Researcher: The target is the PTS family galactitol (Gat) porter component IIA, from the Terrabacteria group.

Target sequence: MYDSLFNKDLINLNAQATDSTSLFDLIGRDAQEKGFAGKGYIEGLIKREKAYPTGLVFPNISLALPHVDPEFVEKPFIYVARTTQLLDWLQMGDSQNMQTENFLFLGIKEPSAQVGLLADIIAAFKDETFVEQFLASETTDKMSQLLVNKFSHVKA

Starting binder: SRKYRELRRMLEDAKPKYEKYLRSGGDDDEELEREVEEAFEDLYKFAKKEFPDNEAIVTYMEIFQIVRGPALLVAIDKLLKHLEKQ

Structure prediction before any mutation:
Amino acid sequence: MYDSLFNKDLINLNAQATDSTSLFDLIGRDAQEKGFAGKGYIEGLIKREKAYPTGLVFPNISLALPHVDPEFVEKPFIYVARTTQLLDWLQMGDSQNMQTENFLFLGIKEPSAQVGLLADIIAAFKDETFVEQFLASETTDKMSQLLVNKFSHVKA
Amino acid sequence: SRKYRELRRMLEDAKPKYEKYLRSGGDDDEELEREVEEAFEDLYKFAKKEFPDNEAIVTYMEIFQIVRGPALLVAIDKLLKHLEKQ
């Protein structure tokens, strides 16, 4: 279960994109080609993020959590993306301006099975020590190991 | 306390809107979708203002902005039950 969520094939630490649309196309096509995201996933990301921004500003990191309705997800996943430049983004709730280079693309297939894990992931990004480790992870192997180790024993 | 009673009231007001949203098939009813999103945005802002040091409450309000489907009703009911003990 966690292996399919934090698959190292779903990590791109050098995503070259200039805005949300180009990022969604880049990551979404890769997730589709790998069988995790279904038809309509990219269009779903664009529509949903525009209507309900997902940006979060924490004390030591900013990130966004782009996601879609479960019908556009073939297998549950989390795709970690770090862009080569800060992108303009909007904050969850109040749509205030922010910038981020860090993204967790969420493939929520069974929401009840993933609520606890998502809560733990969000809580981890509020923790300075975890954020330091996350930012220091500069290869897909290191990033995958960090995420699997951090969340492998968290079962509700 | 007063902030816990208000959080509980806001959750109790949001719950029937969300139940109606689920019965309507989600985003097929744009007005109802907007009502749900506004209710969860208000909860998020209130929790950040009144519970800044309660990571669990704030994190659940962030989850309410991300997750849709029947599982969120279970989360709402669990939080309401917890708040009755406050």

Modeller: All structures and effects on binding here are computed, and none is measured.

Researcher: The first design is K45->E, in the binder's second helix, where the lysine just grazes target G93. What happens?

Modeller: The edit is expected to hurt. No reliable pose emerges, and such a faint contact does little to explain the loss.

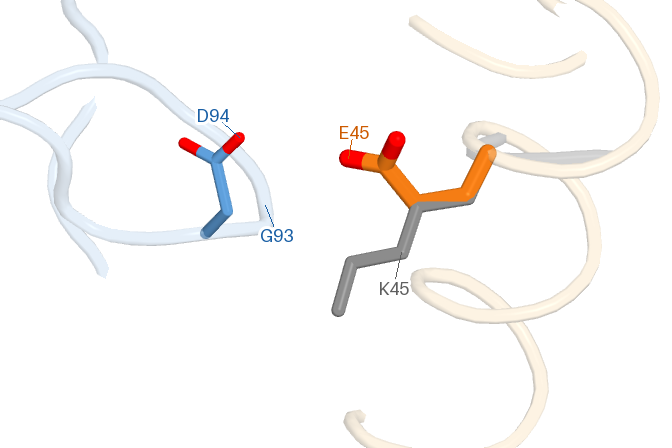
K45->E overlaid on the earlier pose near target G93 and D94, with the old side chain gray, the new one orange and target residues blue. Each close-up shows one of several predicted models, with close polar atoms joined by dashes; some don't hold up in repeat predictions, and the text doesn't count them.

Researcher: What about I66->F, in the third helix? The isoleucine rests against target H67 and M92, and forms a backbone hydrogen bond with H67.

Modeller: It is predicted to bind worse than the start. Its placement is uncertain, but a rigid ring may be too bulky here.

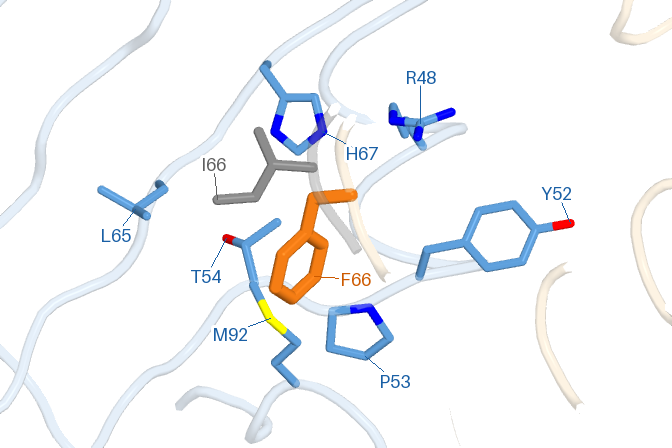
I66->F overlaid on the earlier pose near target T54, H67 and M92.

Researcher: And I63->F with R68->F? I63 lies against target L118 and A119, while R68, in a loop, sits near the similarly charged target R48.

Modeller: Predicted binding is reduced, with no dependable pose. Any relief of charge repulsion might be outweighed by crowding at 63, but the edits are not separated.

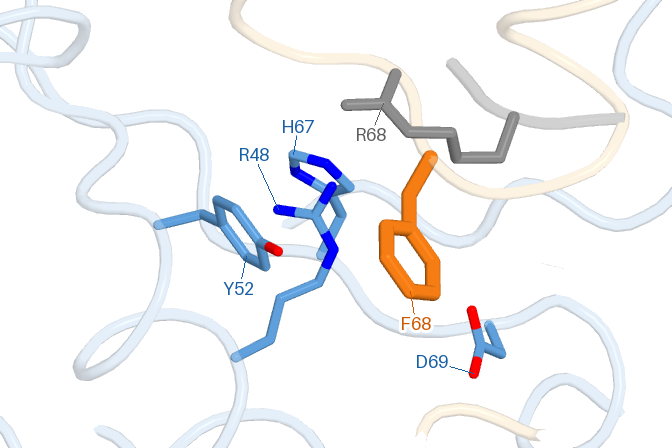
R68->F with target R48, Y52, H67 and D69.

Researcher: Next is T59->I, in the third helix. The threonine touches target A119 and hydrogen-bonds to target K126.

Modeller: This is expected to help, and becomes the best design so far. Isoleucine gives up the hydrogen bond but covers target A119, I122 and A123, a nonpolar helix face that probably prefers a hydrocarbon partner. Elsewhere, binder V74 gains contact with target P111, and binder K78 with target S112.

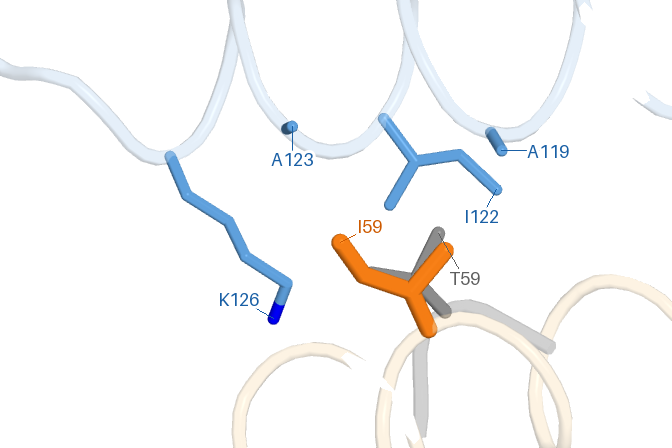
T59->I with target A119, I122, A123 and K126.

Researcher: Building on that, what of R68->L with K78->L? R68 now leans on target Y52. K78, in the fourth helix, hydrogen-bonds to target S112 and touches V115.

Modeller: Predicted binding is sharply reduced, and the binder cannot be placed reliably. Leucine cannot make the side-chain bond to S112, a plausible cost, though either edit could be responsible.

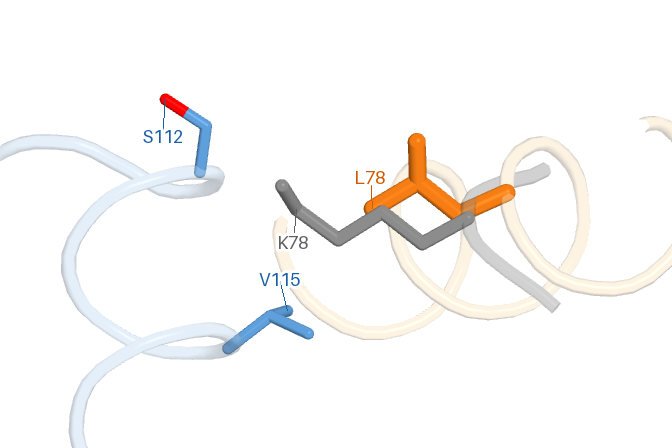
K78->L with target S112 and V115.

Researcher: How does A75->P fare? This fourth-helix alanine sits against target V115.

Modeller: It is predicted to bind much worse, with no trustworthy pose. Proline lacks the backbone hydrogen a helix needs, so it probably distorts this one.

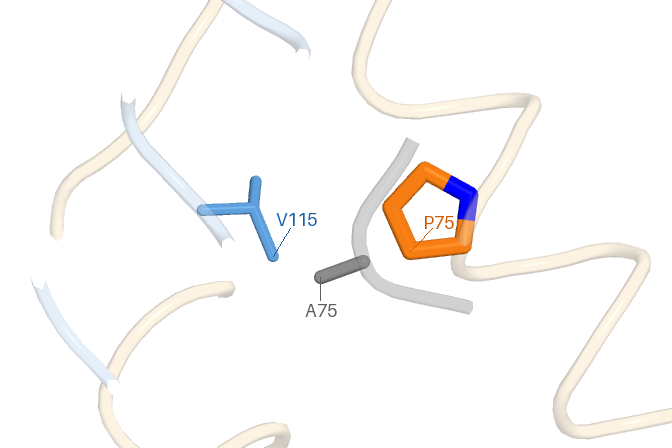
A75->P with target V115.

Researcher: Consider I66->T with A71->I. I66 contacts target H67, M92 and L118, and A71, early in the fourth helix, contacts target P111.

Modeller: The pair is expected to hurt, and leaves the pose unresolved. Threonine may offer too little nonpolar surface, or isoleucine may fit awkwardly beside P111.

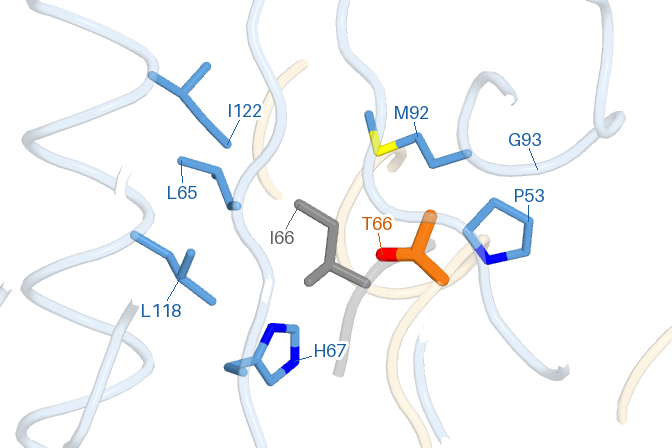
I66->T overlaid on the earlier pose near target H67, M92 and L118.

Researcher: What about E55->I, in the third helix? The glutamate only brushes target A123.

Modeller: Predicted binding is greatly reduced, with no reliable placement. That marginal contact does not explain so large a loss.

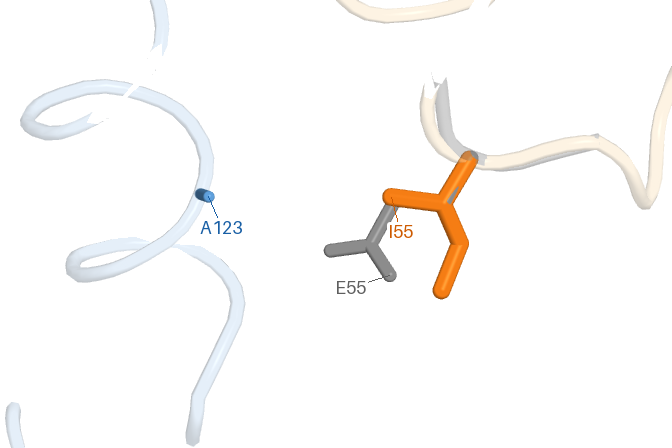
E55->I overlaid on the earlier pose near target A123.

Researcher: And V74->D? This fourth-helix valine nestles against target P111, S112 and V115.

Modeller: It is expected to hurt badly. The pose is uncertain, but pressing a charge against a largely nonpolar patch would likely strip away its water with little in return.

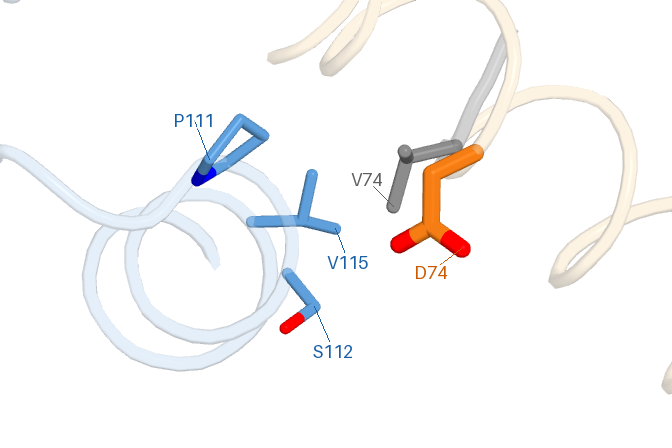
V74->D with target P111, S112 and V115.

Researcher: Now take I66->L with R68->Y. The isoleucine meets target H67, M92 and L118, and the arginine meets target Y52.

Modeller: This is predicted to bind better, and both edits carry forward. L66 reaches target T54 and L56, keeps M92, and forms a backbone hydrogen bond with H67. Y68 only skims target R48. Leucine's branching may suit the pocket, and tyrosine removes a positive charge near R48, but neither can be credited alone.

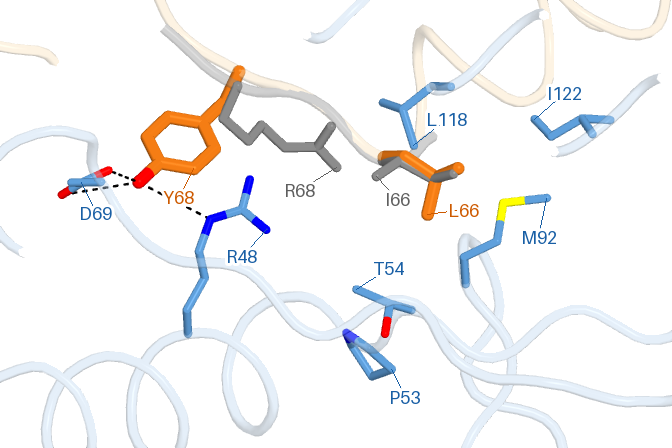
I66->L and R68->Y with target R48, T54, D69, M92 and L118.

Researcher: What of I63->V with K78->R? I63 touches target V115, L118 and A119. K78 hydrogen-bonds to target S112 and rests on it and V115.

Modeller: Predicted binding is improved, making this the best design so far. V63 keeps L118 and A119, R78 hydrogen-bonds to S112, including its backbone, and binder I59 gains contact with target K126. Arginine's extra donors could help, as could a closer fit around the smaller valine.

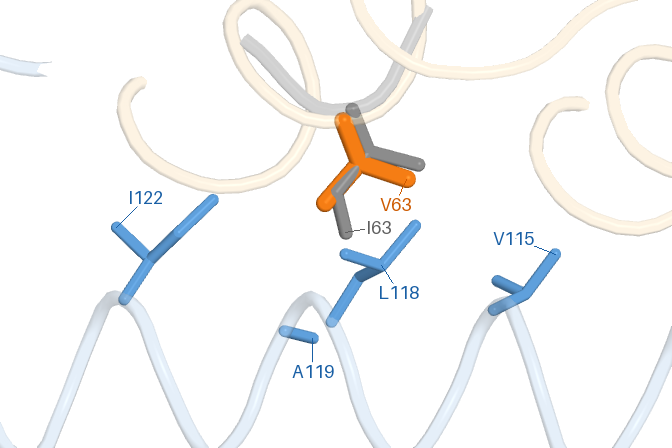
I63->V with target V115, L118, A119 and I122.

Researcher: Next is E62->M, in the third helix. The glutamate lies against target M92 and I122 and forms a salt bridge with target K126.

Modeller: The edit is expected to help, and is kept. Methionine loses the salt bridge but adds target F58 to M92 and I122. A flexible nonpolar chain probably suits those greasy neighbours better than a charge does.

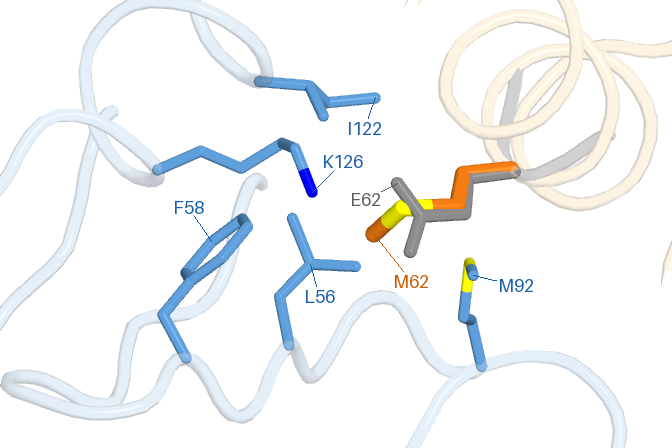
E62->M with target L56, F58, M92, I122 and K126.

Researcher: How about V74->I? The valine currently contacts target S112 and V115.

Modeller: It is predicted to bind far worse than the best design so far. The binder shifts, I74 scarcely reaches V115, and binder L66 loses target L56. In these surroundings, one extra carbon seems enough to unsettle the fit.

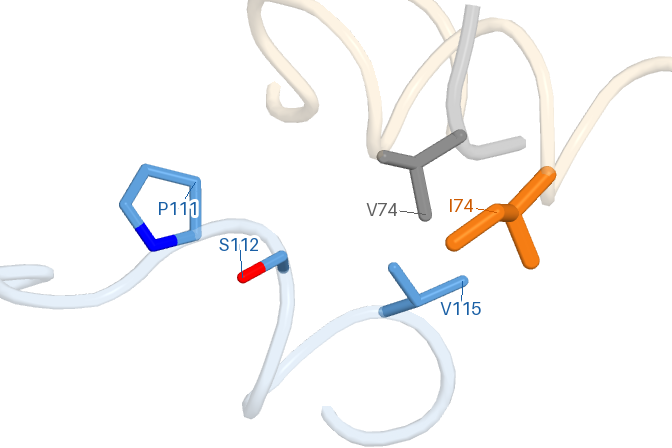
V74->I with target P111, S112 and V115.

Researcher: Suppose V74->I comes with P70->E. The valine touches target S112 and V115, and the proline, at the start of the fourth helix, grazes target P111.

Modeller: Again predicted binding is greatly reduced, this time without a dependable pose. V74->I alone could account for that, and the glutamate offers no apparent rescue.

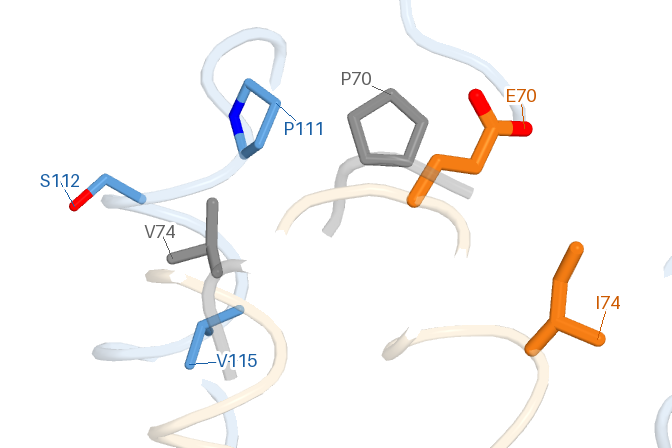
V74->I and P70->E overlaid on the earlier pose near target P111, S112 and V115.

Researcher: And V74->I with A71->E? The alanine rests on target P111, beside the valine's contacts with S112 and V115.

Modeller: Predicted binding is about unchanged from the best design so far, so neither edit is kept. E71 forms a salt bridge with target R48, hydrogen-bonds to Q114, and touches P111 and V115. I74 sits against target P111, S112 and V115, and binder Q65 gains target G93. Since V74->I alone is expected to hurt badly, E71 appears to compensate, perhaps by anchoring the helix.

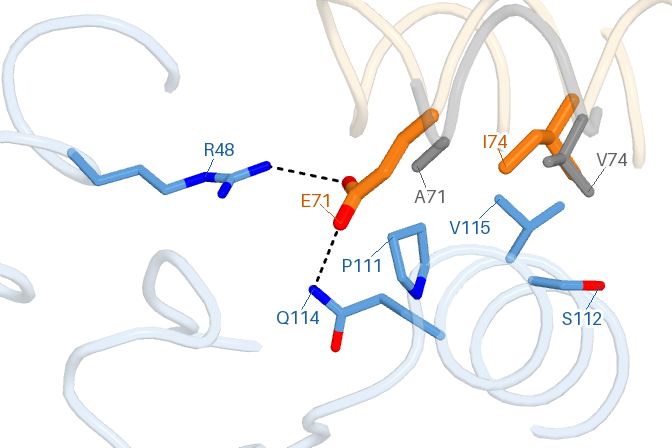
A71->E and V74->I with target R48, P111, S112, Q114 and V115.

Researcher: What about Y68->F with A71->P? The tyrosine now lies against target R48 and D69, hydrogen-bonding to D69, and the alanine touches target P111.

Modeller: The design is predicted to bind about equally well, and is not adopted. F68 moves to target Y52, while P71 keeps P111. The new ring contact may offset the lost bond, and proline is generally better tolerated in a helix's first turn than deeper in, as at 75.

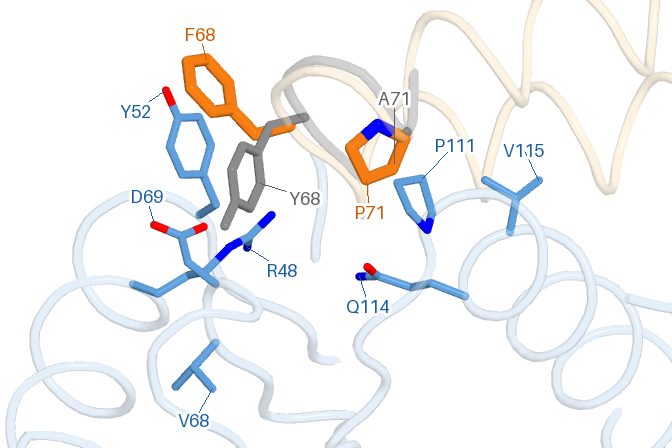
Y68->F and A71->P with target R48, Y52, D69 and P111.

Researcher: And P70->E alone, replacing the proline that brushes target P111?

Modeller: Predicted binding is essentially unchanged, so the proline stays. Glutamate rests against P111, and this position seems tolerant, which points to V74->I as the problem in their earlier pairing.

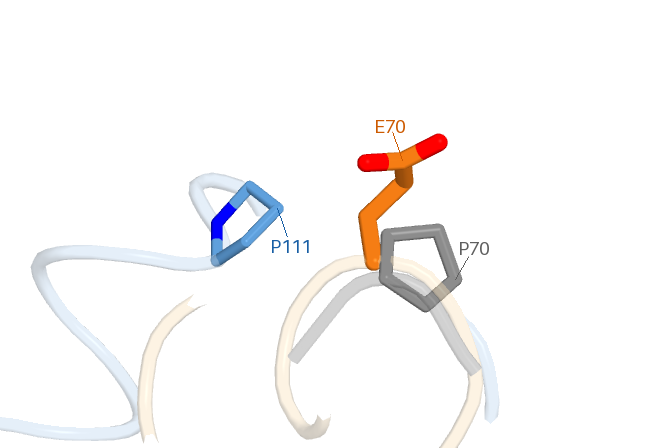
P70->E with target P111.

Researcher: Which design is best overall?

Modeller: The one carrying T59->I, E62->M, I63->V, I66->L, R68->Y and K78->R. It is predicted to bind far better than the start, with a confidently modelled interface.

Final binder: SRKYRELRRMLEDAKPKYEKYLRSGGDDDEELEREVEEAFEDLYKFAKKEFPDNEAIVIYMMVFQLVYGPALLVAIDRLLKHLEKQ

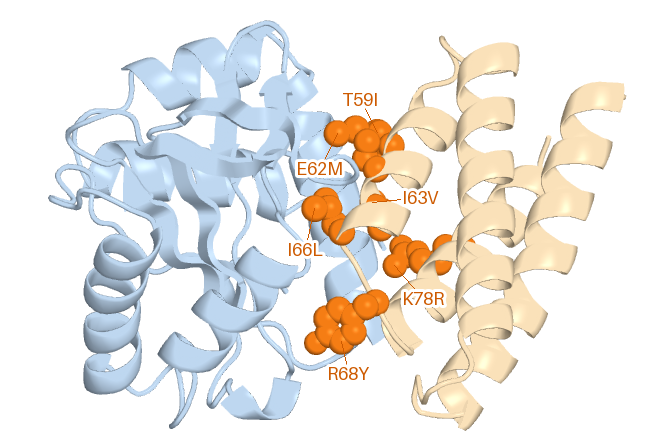
The final complex, with the target pale blue, the binder pale orange and side chains that differ from the start as orange spheres.

Researcher: What does this target want from a binder?

Modeller: The predictions favor nonpolar side chains of modest size along the binder's third helix, even at the cost of polar bonds to target K126. Binder I59 and V63 cover the target helix from L118 to A123, M62 reaches target F58, M92 and I122, and L66 fits among target T54, L56, M92 and L118 while making backbone hydrogen bonds to R48 and H67.

On the fourth helix, they favor small residues, binder A71, V74 and A75, against target P111, S112 and V115, with a donor such as arginine at 78 for S112. Binder 68 accommodates an aromatic ring, and glutamate at 71 can pair with target R48. The support for V63, L66, Y68 and R78 comes from paired edits.

The predictions argue against phenylalanine at binder 66, proline at 75, aspartate at 74, and isoleucine at 74 without a compensating edit. They also favor keeping binder K45 and E55, although both hardly touch the target.